Reading a Latrodectus protein surface through minibinder mutations

A tyrosine sits on one helix of alpha-latrotoxin associated low molecular weight protein 2, from the spider Latrodectus geometricus, offering a partner both an aromatic ring and a hydroxyl group. The surface around it is the target of an 83-residue minibinder. All structures here are modelled, and every effect on binding is a computed estimate that no experiment has tested.

Target sequence: EDTLDPAEYGCPSDVDMAELTEKNEVCLRCEDFHKEGVAFTLCKTNCFTTEYYKNCVKDLEEAGKETEE

Starting binder: SSLLARRALELDVRTAETASPRIQNNFWAFFRRLRAARDAGGDSLDETLDDIAFEFLQALLRIAEEEGNTEVARGAREVMALR

Modelled complex:
């Protein structure tokens, strides 16, 4: 529940768990932003090293700027 | 909901490990278009989503063929044939 399994994210078993948790939250927000369940699956692929994750971050950052305006 | 858009999303999940950065970015543009269409709404939303998915698949097929990614190319053709 509170403990994530690195293997489910394609991460090595010694990954920094704080970093894993933070990136998992990014991917959950990305899924909510796009209203598509596959966004989370793609975002977490290969331990968050793909363009999917990078684009999630960009989309969420852009949305945050629009909110500030 | 659009059957074609759903099948396109499933294709990307199935091929994610072989997708090049170019394919990954093409798919993400598709995500952005889907969200924009849903935000706009309207009575013809399903047709709009179907058109967006078909345009995405055409671009995907071209990229996959240029890169020699036969798995993605075959998948794109199969999904486009459902239309």
């Amino acid at each position: 529940e509170d403990t994530l399994d690195p293997a489910e994210y394609g991460c090595p078993s010694d990954v920094d768990m704080a970093e894993l948790t933070e990136k998992n939250e990014v991917c959950l927000r990305c899924e909510d932003f796009h209203k598509e369940g596959v966004a989370f699956t793609l975002c977490k692929t290969n331990c968050f090293t793909t363009e999917y994750y990078k684009n999630c971050v960009k989309d969420l950052e852009e949305a945050g700027k629009e909110t500030e305006e | 909901s659009s059957l074609l858009a759903r099948r396109a999303l499933e294709l990307d999940v199935r091929t994610a490990e072989t997708a090049s950065p170019r394919i990954q970015n093409n798919f993400w543009a598709f995500f952005r278009r889907l969200r924009a269409a849903r935000d706009a709404g309207g009575d013809s939303l399903d047709e709009t989503l179907d058109d967006i998915a078909f345009e995405f698949l055409q671009a995907l097929l071209r990229i996959a063929e240029e890169e020699g990614n036969t798995e993605v190319a075959r998948g794109a053709r199969e999904v486009m044939a459902l239309r």

The binder meets that tyrosine, Tyr52, and its surroundings with its first two helices. Each trial makes one mutation in the current lead, the best-ranked design so far, and only an improvement is carried forward.

Q: The binder's Gln24, on helix 2, rests against the target's Glu51 and Tyr52 and hydrogen-bonds to the Glu51 backbone. Would Gln24→Phe be expected to raise or lower binding relative to the starting design?

A: Lower it, most likely, and by a lot. The variant has no reliably modelled position on the target. A phenyl ring cannot make the backbone hydrogen bond, which may be part of the cost.

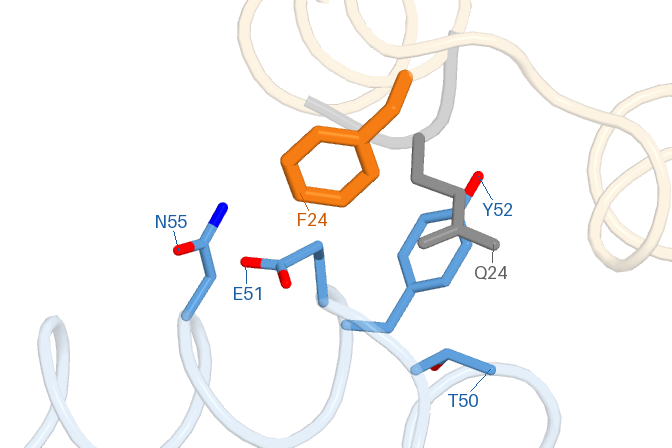
Gln24→Phe, with the old side chain in gray, the new one in orange and the target's Thr50, Glu51, Tyr52 and Asn55 in blue. Dashes in these pictures mark polar contacts in a single prediction; the text counts only contacts that most of the models share.

Q: The binder's Trp28, also on helix 2, lies against the target's Cys30, Tyr52, Asn55 and Cys56 and hydrogen-bonds to Asp59. Is Trp28→Asn a favourable change?

A: No, it is predicted to be strongly unfavourable. The modelled complex is too uncertain to show new contacts, but asparagine is probably too small to cover the surface that the indole ring does.

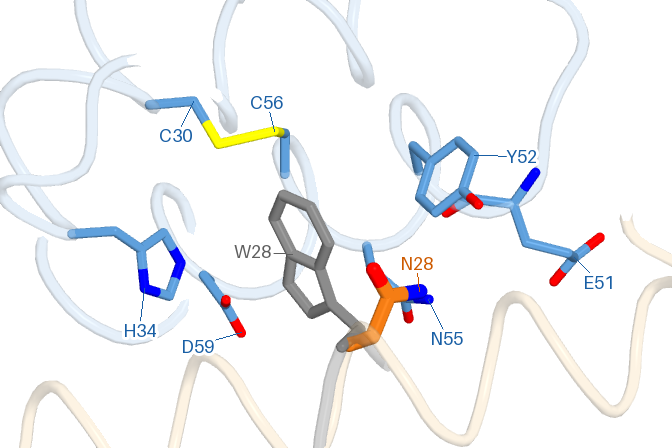
Trp28→Asn, overlaid on the earlier design's pose, near the target's Cys30, Tyr52, Asn55, Cys56 and Asp59.

Q: Gln24→Arg replaces the binder's amide at the target's Glu51 backbone with a positive charge. How does this variant compare with the current lead?

A: Its predicted affinity falls far short. Arg24 forms a salt bridge with Glu51 and touches the target's Thr50 and Tyr52, but the backbone hydrogen bond goes, and the binder's Phe27 leaves the target's Leu42. Taken with the phenylalanine result, this suggests that glutamine's size and hydrogen-bond geometry matter more here than an opposite charge.

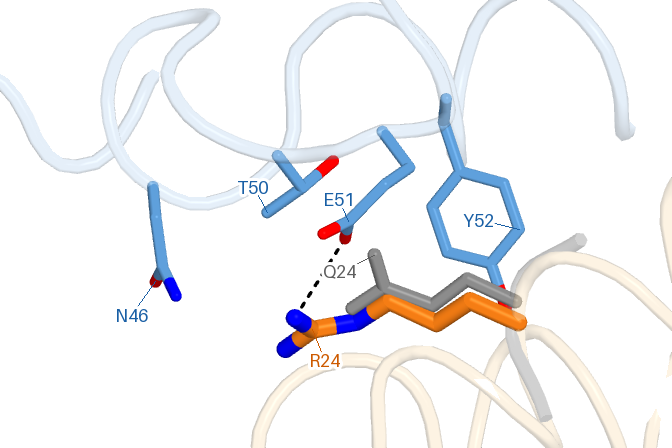
Gln24→Arg beside the target's Asn46, Thr50, Glu51 and Tyr52.

Q: The binder's Ala16, on helix 1, only grazes the target's Leu42 and Tyr52. What happens to binding with Ala16→Leu?

A: It is predicted to stay put. Leu16 reaches the target's Leu42 and Thr45, while the binder's Phe27 loses Leu42, so one nonpolar contact may simply replace another.

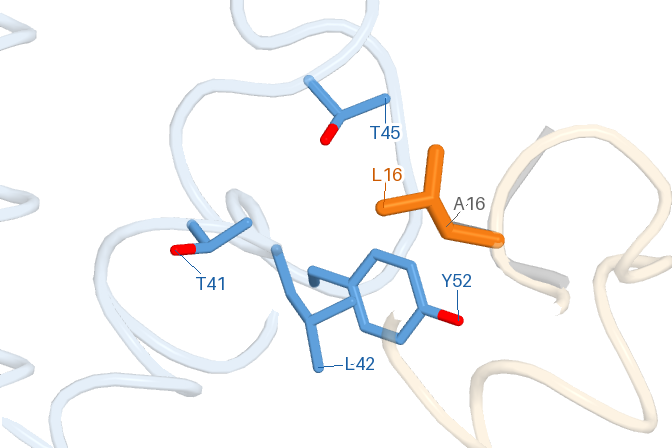
Ala16→Leu with the target's Thr41, Leu42, Thr45 and Tyr52.

Q: The binder's Phe27, on helix 2, leans on the target's Leu42. Does Phe27→Gln send binding up, down or leave it flat?

A: Up, by a large predicted margin, and this variant becomes the current lead. Gln27 lies against the target's Tyr52 and hydrogen-bonds to it. The binder's Ala16 also settles against Tyr52, while its Asp12 gives up Leu42 and Tyr52, hydrogen bond included. A neutral amide may suit the tyrosine better than aspartate does, since it costs less to shield from water.

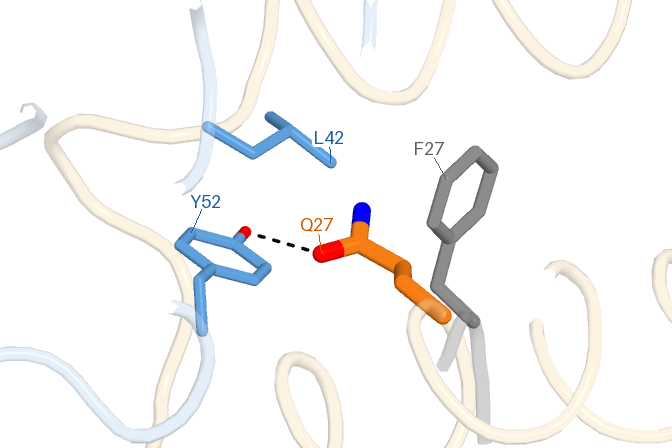
Phe27→Gln next to the target's Leu42 and Tyr52.

Q: The binder's Asp43 sits in a loop, with no lasting contact with the target. With Gln27 now in place, is Asp43→Pro favourable?

A: It is predicted to be neutral. Proline makes no lasting contact either, and any stiffening of the loop is probably too remote to matter.

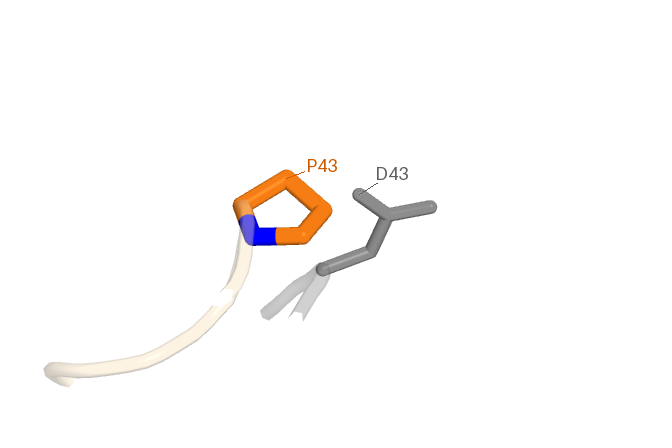
Asp43→Pro, with no target residue near enough to draw.

Q: In the current lead, Trp28 touches the target's Ala39 as well as Cys30, Tyr52, Asn55 and Cys56, and still bonds to Asp59. How does Trp28→Phe compare in affinity?

A: It is predicted to fall short. Phe28 keeps most of the packing but loses Ala39 and the Asp59 hydrogen bond, and the backbone of the binder's Glu17 loses its bond to the target's Asn46. The smaller ring, lacking the indole NH, seems to do only part of the job.

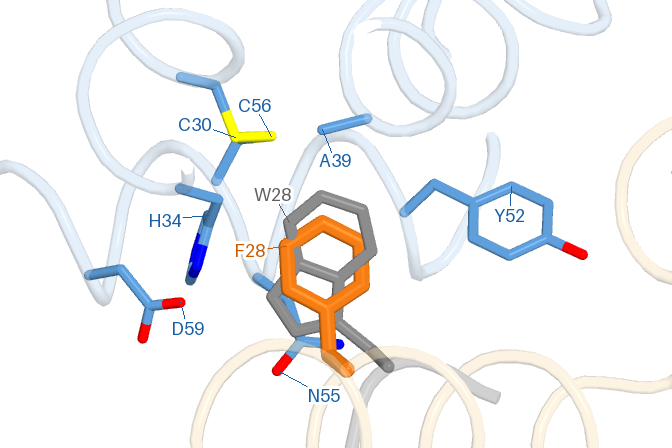
Trp28→Phe among the target's Cys30, Ala39, Tyr52, Asn55, Cys56 and Asp59.

Q: Arg38, on helix 2 of the current lead, just brushes the target's His34. What happens to binding with Arg38→Leu?

A: The prediction is that it holds level. Leu38 has no persistent target contact. Elsewhere the binder's Ala16 gains the target's Leu42, and the binder's Arg35 stops resting on the target's Phe33. Position 38 appears to contribute little.

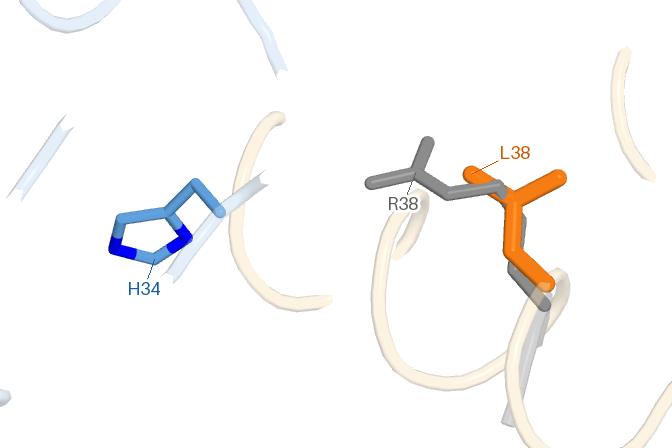
Arg38→Leu near the target's His34.

Q: The binder's Arg35, on helix 2, lies against the target's Phe33 and hydrogen-bonds to its backbone. Up, down or flat: how does Arg35→Ala affect binding?

A: Flat, as computed. Ala35 merely skims the target's His34, and the binder's Phe31 loses the target's Ala39. Arginine's contacts may earn little more than the cost of holding its flexible chain still.

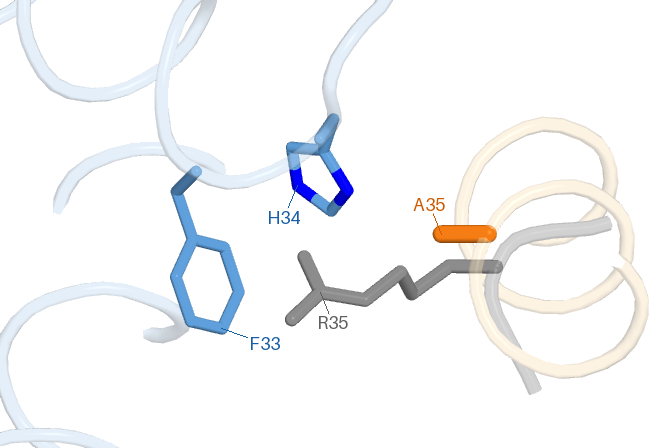
Arg35→Ala beside the target's Phe33 and His34.

Q: The binder's Pro21, early in helix 2, touches the target's Glu51. Would Pro21→Asp be expected to raise or lower binding?

A: Neither, as predicted binding is about the same. Asp21 still touches Glu51, bringing like charges together. Water may screen the repulsion, or aspartate's good fit at the start of a helix may offset it.

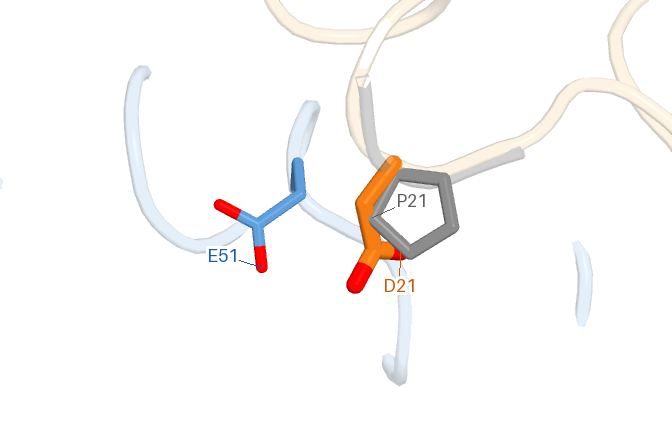
Pro21→Asp next to the target's Glu51.

Q: Pro21→Tyr puts a large aromatic ring where the binder's proline meets the target's Glu51. Is that a favourable change?

A: No, the prediction is unfavourable. Tyr21 keeps the Glu51 contact, and the binder's Asp12, Ala16 and Asn25 add contacts with the target's Leu42, Thr45 and Glu51, respectively. But the binder's Ala16 and Gln27 both lose the target's Tyr52. The bulky ring may shift the binder off that tyrosine in a way the small aspartate does not.

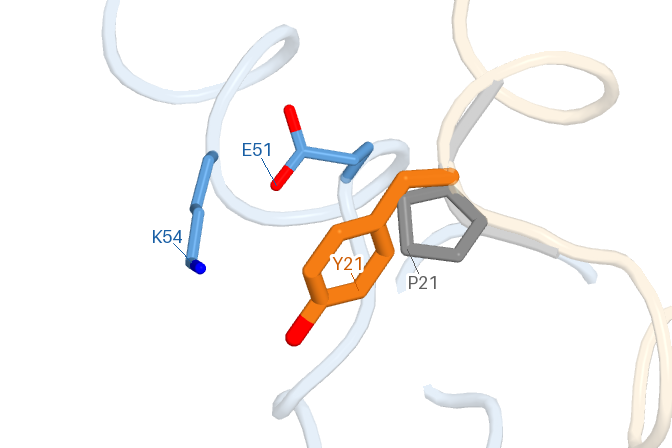
Pro21→Tyr with the target's Glu51 and Lys54.

Q: The binder's Asp39, on helix 2, makes no sustained contact with the target. How does Asp39→Arg compare with the current lead?

A: It has better predicted affinity and becomes the current lead, carrying Gln27 along. Arg39 makes no sustained contact either, though the binder's Ala16, Glu17 and Phe31 gain the target's Leu42, Thr45 and His34, respectively. A positive charge might suit this acidic target at long range, but no contact at position 39 explains the gain.

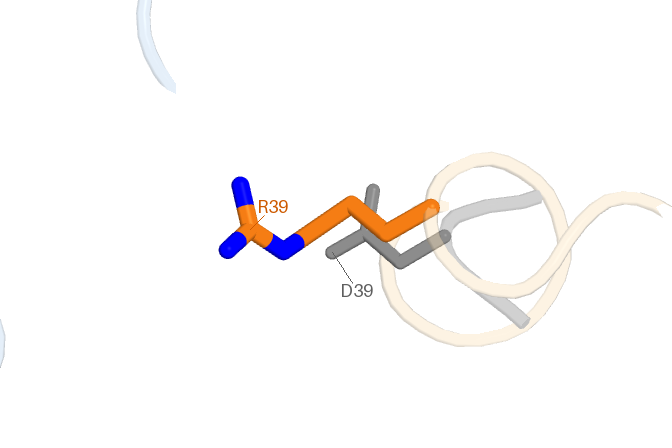
Asp39→Arg, with no target residue close enough to show.

Q: The binder's Glu17, in a loop, touches the target's Thr45 and uses its own backbone to hydrogen-bond to Asn46. What happens to binding with Glu17→Lys?

A: It is expected to stay put. Lys17 keeps both interactions, probably because neither needs the charged tip. The result also suggests that adding positive charge does not help everywhere.

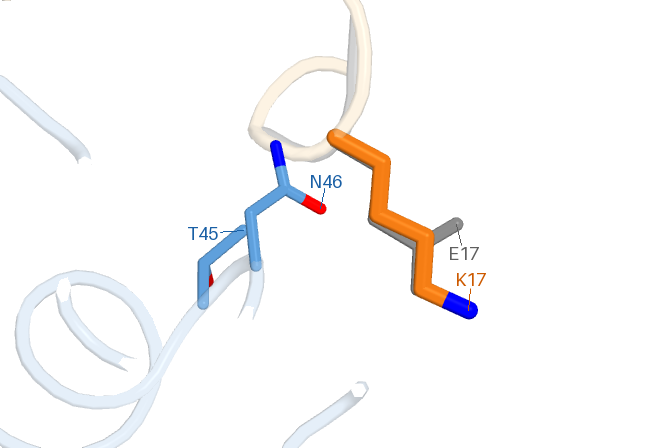
Glu17→Lys beside the target's Thr45 and Asn46.

Q: The binder's Arg35 now rests on the target's Phe33 and His34 and still bonds to the Phe33 backbone. Is binding up, down or flat with Arg35→Phe?

A: Down, in the prediction. Phe35 touches both residues but cannot make the hydrogen bond, and the contacts that arrived with Arg39 disappear. Alanine drops the same bond without penalty in the earlier lead, so the rigid ring's bulk is the likelier cause.

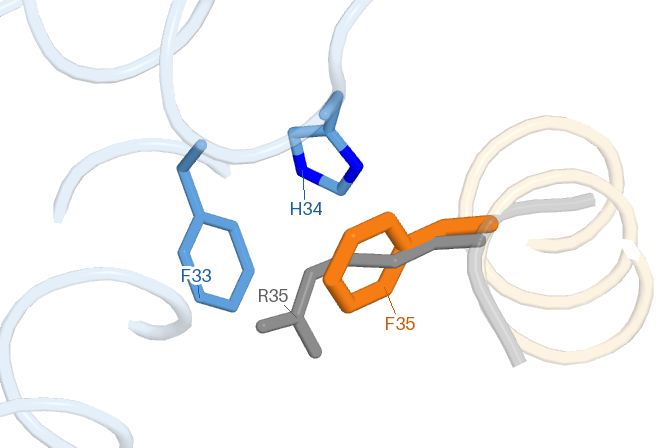
Arg35→Phe with the target's Phe33 and His34.

Q: The binder's Phe31, on helix 2, spreads across the target's His34, Glu36, Val38, Ala39 and Leu42. Would Phe31→Ser be expected to raise or lower binding?

A: Neither, with computed binding roughly unchanged. Ser31 only grazes His34. The binder's Asp12, Ala16 and Trp28 pick up the target's Leu42, Thr45 and His34, respectively, while its Ala16, Glu17 and Arg32 lose their links to Leu42, Thr45 and Asn55. The rearrangement may compensate, but the contacts do not fully explain why so much packing can go.

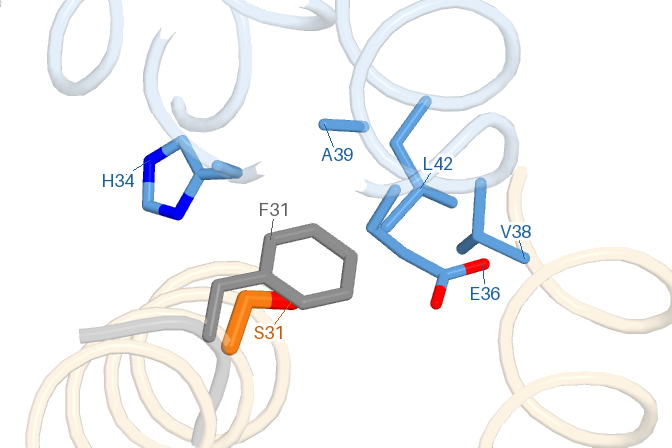
Phe31→Ser among the target's His34, Glu36, Val38, Ala39 and Leu42.

Q: Trp28→Leu puts a branched nonpolar chain in place of the binder's indole, which spans the target's Cys30, Ala39, Tyr52, Asn55, Cys56 and Asp59. Is this favourable?

A: No, it is modelled as highly unfavourable. Leu28 touches the target's Glu51, Tyr52 and Asn55 but misses the cysteines, Ala39 and Asp59. The binder's Ala16 and Asn25 lose packing too. Being nonpolar seems insufficient here without a broad ring and a hydrogen-bond donor.

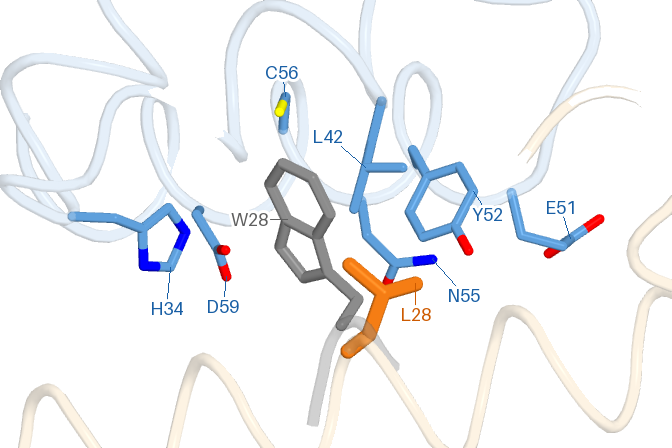
Trp28→Leu near the target's Glu51, Tyr52, Asn55, Cys56 and Asp59.

Q: Phe31→Arg brings a charge to where the binder's ring covers the target's His34, Glu36, Val38, Ala39 and Leu42. How does its affinity compare with the current lead's?

A: It is predicted to fall short. Arg31 forms a salt bridge with Glu36 and keeps Leu42, but the other packing goes. The binder's Pro21 and Trp28 gain the target's Glu51 and Leu42, respectively, while its Ala16 loses Leu42 and its Glu17 loses Thr45 and Asn46. Since serine is tolerated, the trouble is probably fitting a long, charged chain against a largely nonpolar patch.

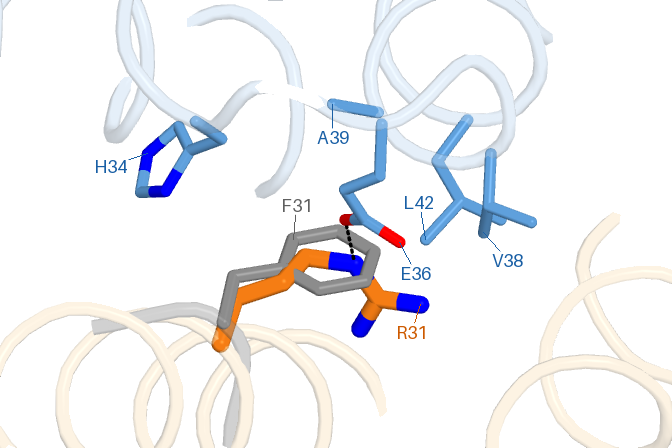
Phe31→Arg with the target's His34, Glu36, Val38, Ala39 and Leu42.

The best design in the series carries Phe27→Gln and Asp39→Arg. It ranks far above the start in predicted binding, and its interface is modelled with confidence.

Final binder: SSLLARRALELDVRTAETASPRIQNNQWAFFRRLRAARRAGGDSLDETLDDIAFEFLQALLRIAEEEGNTEVARGAREVMALR

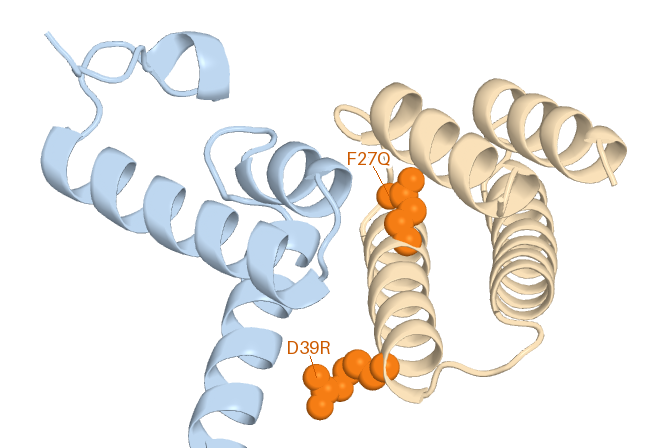
The whole final complex, with the target in pale blue, the binder in pale orange and the changed side chains, Gln27 and Arg39, as orange spheres.

The predictions favour a binder whose second helix grips the target around Tyr52. At binder position 28 they favour tryptophan, which covers the target's Cys30, Tyr52 and Cys56 while bonding to Asp59. At 24 they favour glutamine, bonded to the target's Glu51 backbone, and at 27 another glutamine, bonded to Tyr52 itself. Arginine is preferred to aspartate at 39, apparently through an indirect effect.

Other binder positions are more forgiving. Taken singly, Leu16, Lys17, Asp21, Ser31, Ala35, Leu38 and Pro43 leave predicted binding about level, so even a residue with broad contacts can be dispensable. The predictions argue against shrinking Trp28, placing aromatic rings at 21, 24 or 35, and putting arginine at 24 or 31. Acidic as this target is, a new salt bridge at either of those positions does not appear to repay the fit it disturbs.